Student: The starting design is an 89-residue minibinder: MAKIKLIKEGEKVDFEELAEKFFKYLDSGDKDEALYYLAKIKQYYERNLKSKDVNELNNAGLLFYIMIRGKEEHPKLYKELLDYVEKNQ

Its target is protein-L-isoaspartate O-methyltransferase 1 from Anaeromyxobacter sp.: MVRWSVSAELSRAVAAMGIRDPAVLRAIAEVPRDLFVPPRLRHQAGADQALPIGFGQTISQPFVVAFMTERLHLTGLERVLEVGTGSGYQTAILARLAAEVFSIEIVPELAARARAALLETLHLRNVRLRTGDGAAGWPEAAPFDRVLVTAAAPEVPPALTAQLAPGGRMVVPVGAAPGLQVLRAVDKGNDGVDLSTDLIPVRFVPLTGASG

The two are predicted to dock like this:
Amino acid sequence: MVRWSVSAELSRAVAAMGIRDPAVLRAIAEVPRDLFVPPRLRHQAGADQALPIGFGQTISQPFVVAFMTERLHLTGLERVLEVGTGSGYQTAILARLAAEVFSIEIVPELAARARAALLETLHLRNVRLRTGDGAAGWPEAAPFDRVLVTAAAPEVPPALTAQLAPGGRMVVPVGAAPGLQVLRAVDKGNDGVDLSTDLIPVRFVPLTGASG
Amino acid sequence: MAKIKLIKEGEKVDFEELAEKFFKYLDSGDKDEALYYLAKIKQYYERNLKSKDVNELNNAGLLFYIMIRGKEEHPKLYKELLDYVEKNQ
Repeated sequence: MVRWSVSAELSRAVAAMGIRDPAVLRAIAEVPRDLFVPPRLRHQAGADQALPIGFGQTISQPFVVAFMTERLHLTGLERVLEVGTGSGYQTAILARLAAEVFSIEIVPELAARARAALLETLHLRNVRLRTGDGAAGWPEAAPFDRVLVTAAAPEVPPALTAQLAPGGRMVVPVGAAPGLQVLRAVDKGNDGVDLSTDLIPVRFVPLTGASG
Repeated sequence: MAKIKLIKEGEKVDFEELAEKFFKYLDSGDKDEALYYLAKIKQYYERNLKSKDVNELNNAGLLFYIMIRGKEEHPKLYKELLDYVEKNQ
């Protein structure tokens, strides 16, 4: 008799939908998504959908998490900046696939919940967390080989491009909220020329949050 | 190639199954079946792209990615099928 976890089922689902990177699929299978979902919604943790986590924020759809992670082109050696820790789910996925993850969350209550899940429950040793304005990046730890932004901005924040290492790659949703956004890859050239590629349409919460 | 059927409003969709069959029939070169699933994916993409719901908009991104993956893995067949779908929409 074969028994399947919720995360293993999610990994098979995103694979069926075209995610091919075995390391990404393994990370999806291994990270317990229900840990990052509010208790009243845990029965939905195995569905491929975004779920609310409070403060106008969501835990992203597993396909979107897998796709963004795959498009970062991680080899296991990278220093990754994540802007928008949120629940910490994406952070935990990145932590299995990168050398070190630096993650910033502007909402203190979400930052505290993510810290508990990532550091106190999962005991991750390669994750550093900060509460603050993610658009400013994390200059004290820069440069980063990869930058992942999990909230949308009208344009790529200049500080994030500045903190991306030569030859580095950023994945960022771009577009005015409300409305349809595009997930964009930005590759920083060694010659100072950045190349942008639009990937897929998406909808993320605004980078500065929904609260006024 | 087979005629393209329109998706009815409110029809339940299993995107995992849709993608699995699309890739299966692209891999095997079964043009009629691959065409059927490409047409469905494209119709769902267009419908979801018009939504104001965050999950439906992100499903549009998923459906777009499925088409992109099919194009990357089977560029010649994909172009033939897409040309047919676009002529017959």

How does the binder sit?

Tutor: All structures and outcomes here are computational predictions, and nothing is measured in an assay. The binder's third helix supplies most of the interface. N55, N58 and N59 hydrogen-bond to the target, L62, F64 and Y65 cover nonpolar patches, and R69 and E73 form salt bridges. Helix 1 lies along target A13 to G18, and L49 in helix 2 meets target L180 and P201. Each round changes the template, the best binder so far.

Student: Round 1 makes Y65Q and E73Y. Y65 touches target G18, I19, F63 and F67 and hydrogen-bonds to target E70 and the G18 backbone, while E73 pairs with target R20. What happens?

Tutor: The variant ranks far lower, with no reliable placement on the target. Losing the aromatic packing, the salt bridge or both may be responsible.

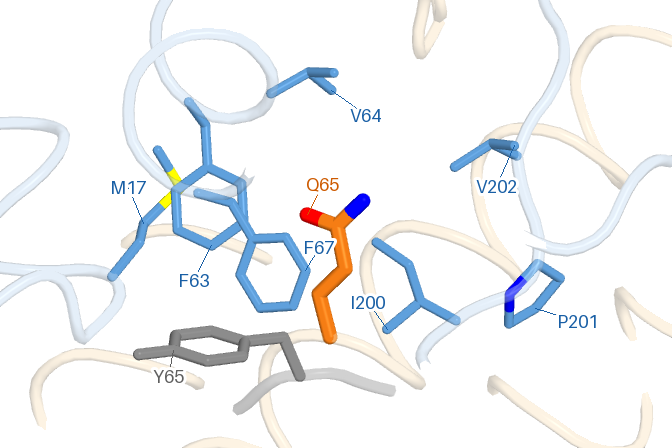
Y65Q near target F63 and F67, with the old side chain gray, the new one orange and target residues blue. Throughout, dashed lines are the polar contacts of just the one model drawn; only those that persist from model to model count as bonds in the text.

Student: Round 2 combines F15K, E16Q, L62G and R69F. F15 grazes target M17, E16 meets target A13 and A16, and L62 covers target M17 and F63. R69 contacts target G18 and R20 and pairs with target E70.

Tutor: This ranks far lower, and the model cannot dock it with confidence. Phenylalanine cannot replace arginine's polar bonds, which may contribute, but the four changes cannot be separated.

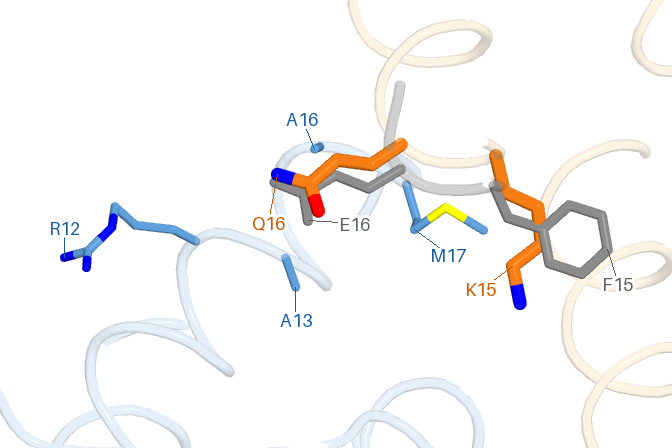
E16Q and F15K beside target R12, A13, A16 and M17.

Student: Round 3 tries L62F alone, where leucine rests against target M17 and F63. How does it fare?

Tutor: It is expected to reduce affinity greatly. No dependable pose emerges, probably because the rigid ring is too bulky for this spot in the middle of the interface.

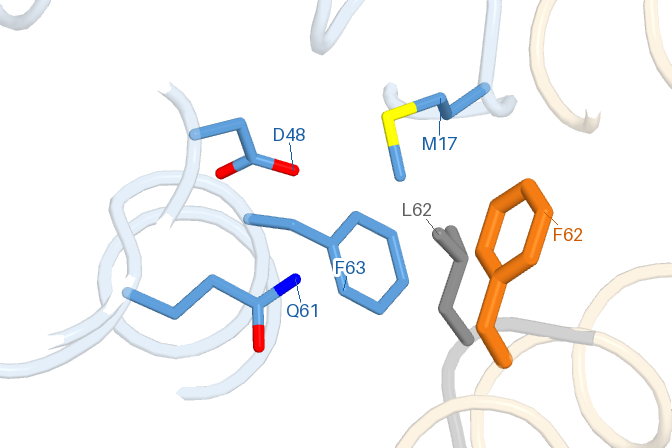
L62F among target M17, D48, Q61 and F63.

Student: Round 4 pairs F15K with V54E. F15 only brushes target M17, and V54 leans on target R203.

Tutor: The pair ranks higher and becomes the template. K15 lies against target M17 and D48, forming a salt bridge with that aspartate and a hydrogen bond to its backbone. E54 hydrogen-bonds to target T58. Both seem to suit this polar region, though neither is tested alone.

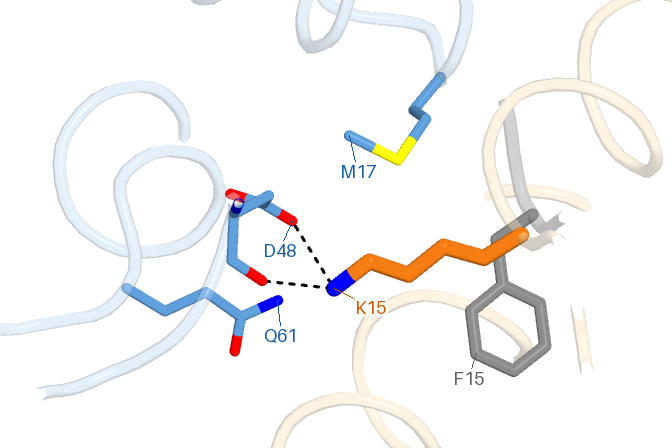
F15K with target M17, D48 and Q61.

Student: What about L49I and F64Y in round 5? L49 now touches target L180, and F64 covers target I200 and P201.

Tutor: The rank is essentially unchanged, so the template stays. I49 also reaches target P201, and Y64 keeps the old ring's partners. Elsewhere one salt bridge appears and another disappears, so gains and losses may cancel.

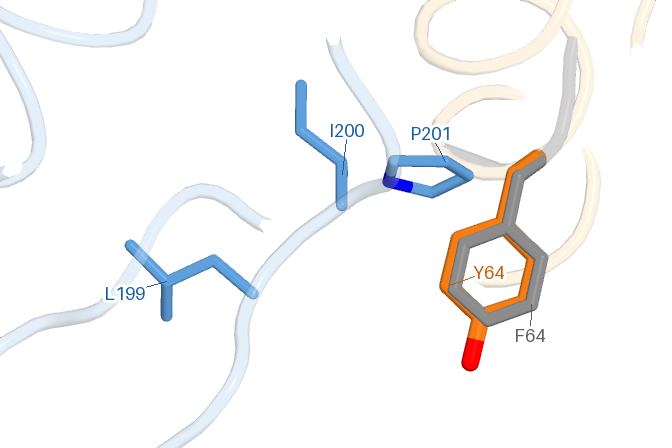
F64Y beside target L199, I200 and P201.

Student: Round 6 makes K52R, in a binder loop where the backbone of K52 hydrogen-bonds to target R203.

Tutor: That ranks lower. R52 has no lasting partner, and binder E16 leaves target A13 and A16, although E54 gains a salt bridge to target R203. The charge is conserved, so a shift in seating may be the cause.

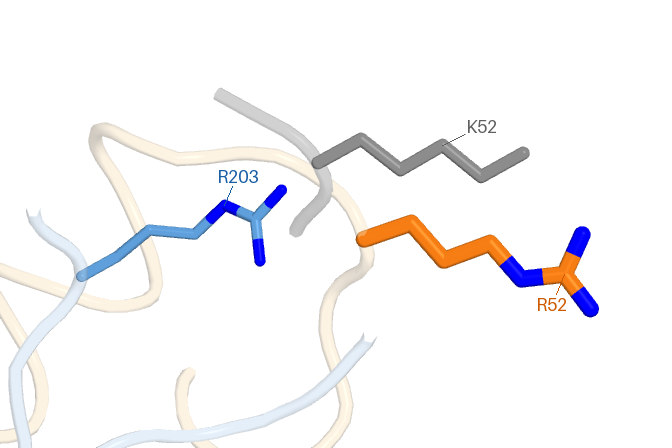
K52R near target R203.

Student: And K52Y in round 7, replacing the same lysine beside target R203?

Tutor: It ranks level with the template and is not kept. Y52 rests on target G179, perhaps compensating for the lost bond. Since both replacements give up that bond, its loss alone does not explain the arginine result.

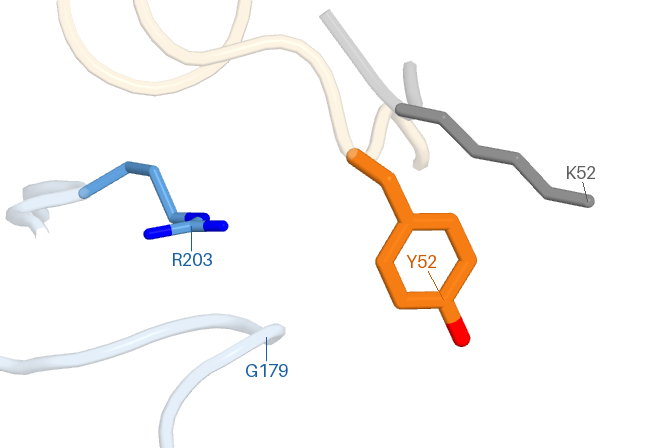
K52Y with target G179 and R203.

Student: Round 8 brings N58V, G61I, F64N and I66W. N58 touches target V64 and bonds to the target R203 backbone. F64 covers target I200 and P201, which G61 skims, and I66 grazes target M17.

Tutor: A large drop in affinity is predicted, and no trustworthy complex forms. Valine's side chain cannot hydrogen-bond, and extra bulk at binder positions 61 and 66 may hold the helix away, but the cause is unresolved.

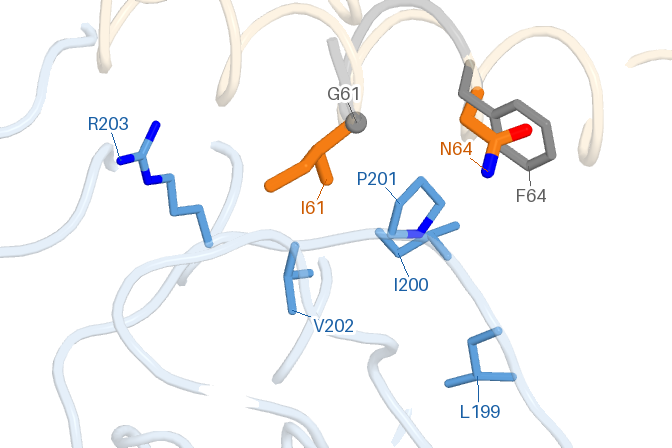
F64N and G61I along target L199 to R203.

Student: Round 9 couples K15F with N58V. K15 engages target M17 and D48, and N58 meets target V64 and R203.

Tutor: Together they rank far lower, leaving the placement uncertain. Both remove polar bonding groups. The starting design docks with F15, which casts suspicion on V58 without isolating it.

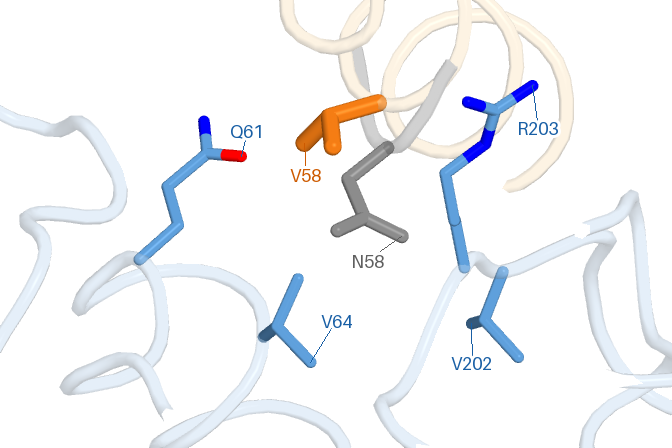
N58V among target Q61, V64, V202 and R203.

Student: Round 10 has F23H, E54W, N58Q and F64M. F23 touches target G18, E54 bonds to target T58, N58 to target R203, and F64 lies on target I200 and P201.

Tutor: This set ranks far lower. With no credible pose, there are no contacts to explain why. One possibility is that tryptophan fits poorly where glutamate made a hydrogen bond.

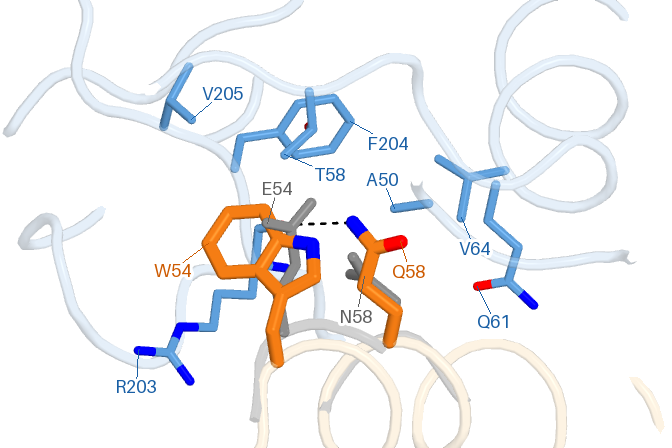
E54W and N58Q near target A50, T58, Q61 and R203.

Student: In round 11, F64E replaces the ring over target I200 and P201, and I66L alters a faint contact with target M17. What follows?

Tutor: Predicted affinity hardly moves, and neither change is kept. E64 still touches target P201, and L66 still only brushes target M17. The ring seems dispensable here, though a new bond from N58 to target Q61 may mask a cost.

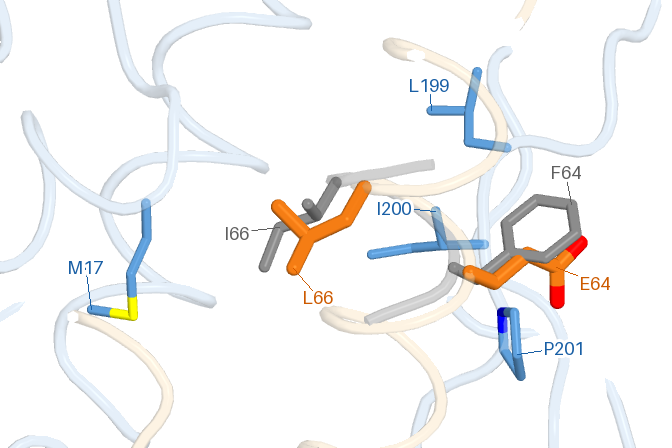
F64E and I66L with target M17, I200 and P201.

Student: Round 12 makes N55Q and L62G. N55 touches target Q49 and bonds to the target A50 backbone, while L62 sits against target M17 and F63.

Tutor: It ranks about the same, so the template holds. Both new residues make only glancing contact, and K15 and E54 each lose a hydrogen bond. The contacts do not explain that tolerance, but removing bulk at binder position 62 might offset the losses.

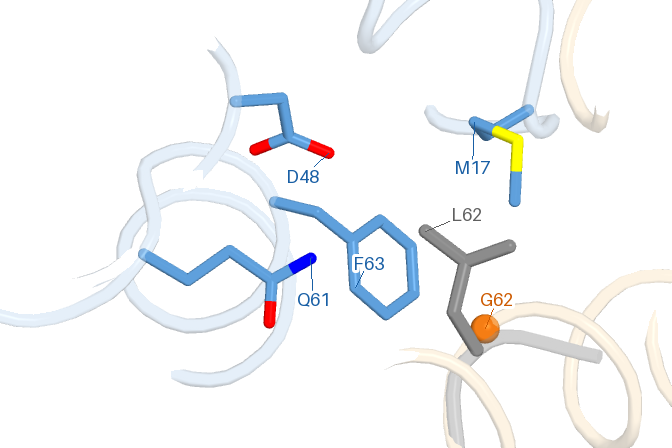
L62G among target M17, D48, Q61 and F63.

Student: Round 13 is K15M alone, at the lysine that touches target M17 and pairs with target D48.

Tutor: Methionine is expected to reduce affinity. It just grazes target M17, the bonds to target D48 vanish, and E54 and N55 lose hydrogen bonds too. The side chains are similar in length, so lysine's charged tip probably matters.

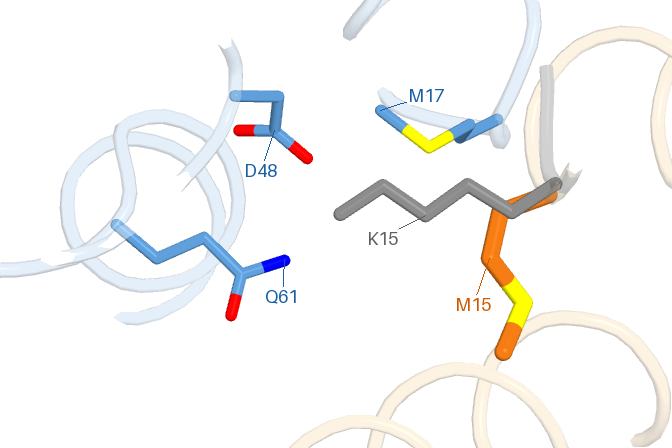
K15M beside target M17, D48 and Q61.

Student: Round 14 combines A19G, L49I, L62A and F64Y. A19 touches target M17, L49 target L180, L62 target M17 and F63, and F64 target I200 and P201.

Tutor: This ranks far higher, and all four enter the template. G19 skims target A16, A62 rests on target F63, and I66 now settles against target M17. I49 adds target P201, and Y64 keeps the ring's contacts. L49I and F64Y made little difference together earlier, so the smaller residues may let the helices seat better, possibly in concert with those two.

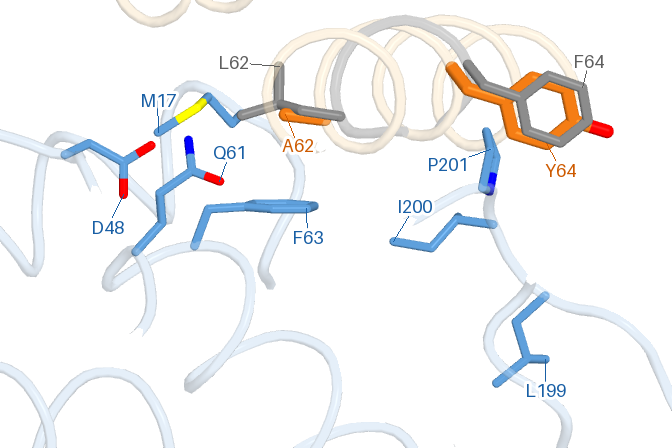
F64Y and L62A with target M17, F63, I200 and P201.

Student: Round 15 tries N58Q by itself. N58 touches target V64 and bonds to the target R203 backbone.

Tutor: The result is roughly a tie, and asparagine stays. Q58 keeps the backbone bond and lies against target R203, suggesting that either amide can serve.

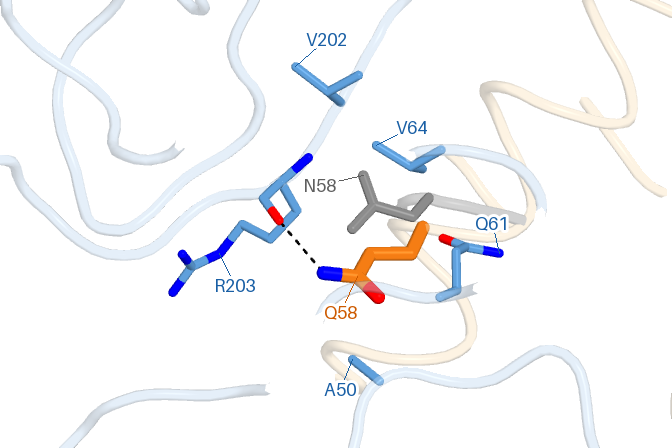
N58Q near target Q61, V64, V202 and R203.

Student: Round 16 makes I68Q, at a helix 3 residue with no persistent target contact.

Tutor: It ranks slightly higher and is carried forward. Q68 has no steady partner either, but N55 gains hydrogen bonds to target Q61, and N58 reaches target V202. Any benefit is presumably indirect.

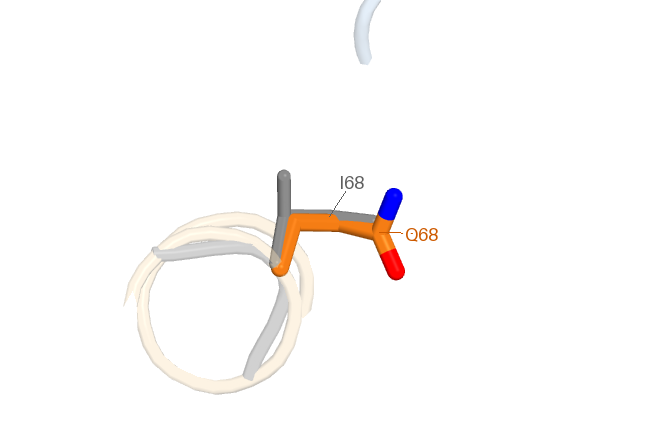
I68Q, with no target residue near enough to be drawn.

Student: Round 17 has G19Y, E20I, N59Y and G61F. G19 and E20 brush target A16, N59 bonds to target Q61, and G61 skims target F63, I200 and P201.

Tutor: These are expected to reduce affinity sharply, and the model finds no convincing arrangement. Rings in place of glycines may crowd the interface, and the amide of N59 is gone too, so no single change takes the blame.

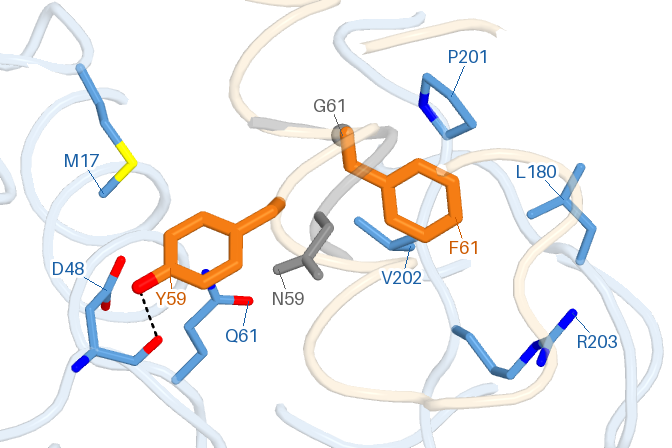
G61F and N59Y among target M17, D48, Q61 and P201.

Student: Round 18 pairs G19A with F23L. G19 lightly touches target A16, and F23 rests on target G18.

Tutor: The rank holds about steady, and the template is retained. A19 meets target M17, while L23 has no stable contact. Unless these effects cancel, glycine is not essential at binder position 19, which hints that L62A mattered more in round 14.

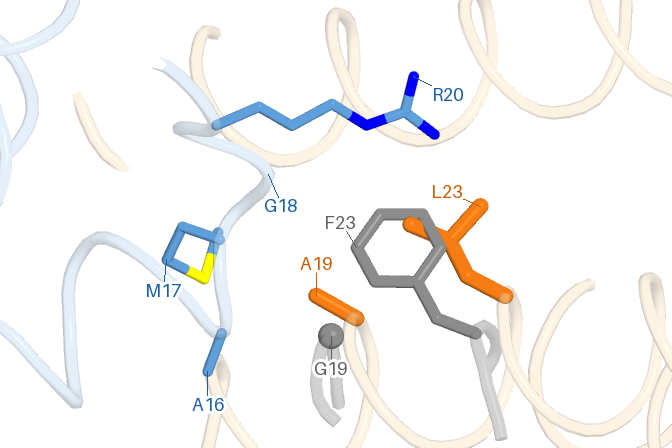
F23L and G19A beside target A16, M17, G18 and R20.

Student: Which design is best overall?

Tutor: The template from round 16, which ranks far higher than the start and has a confidently predicted interface. It carries F15K, A19G, L49I, V54E, L62A, F64Y and I68Q: MAKIKLIKEGEKVDKEELGEKFFKYLDSGDKDEALYYLAKIKQYYERNIKSKDENELNNAGALYYIMQRGKEEHPKLYKELLDYVEKNQ

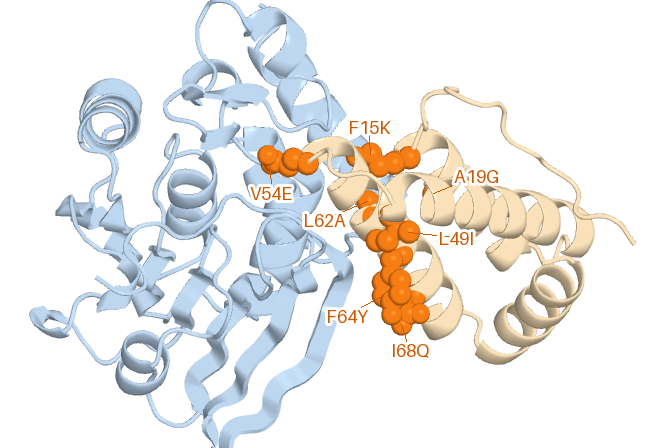
The whole final complex, with the target pale blue, the binder pale orange and side chains that differ from the start as orange spheres.

Student: So what does this target want from a binder?

Tutor: The predictions favor a helix with small residues at its center and polar bonds around them. Binder A62 fits against target F63, with G61 beside it. Amides at binder positions 55, 58 and 59 bond to target Q61 and the backbones of target A50 and R203. Lysine at 15 is favored opposite target D48, and E54 accepts a hydrogen bond from target T58.

Farther along, the best design keeps Y65 on target F63 and F67, I66 on target M17, R69 paired with target E70, and E73 with target R20, though none of these is changed alone. Binder positions 23, 49 and 64 look more forgiving, and glutamine is slightly favored at 68.

The clearest things to avoid in the binder are phenylalanine at 62, methionine at 15 and arginine at 52, each of which ranks lower on its own. With less certainty, because they come in combinations, the predictions also disfavor bulk at 61, valine at 58, and giving up Y65 or the salt bridges near it.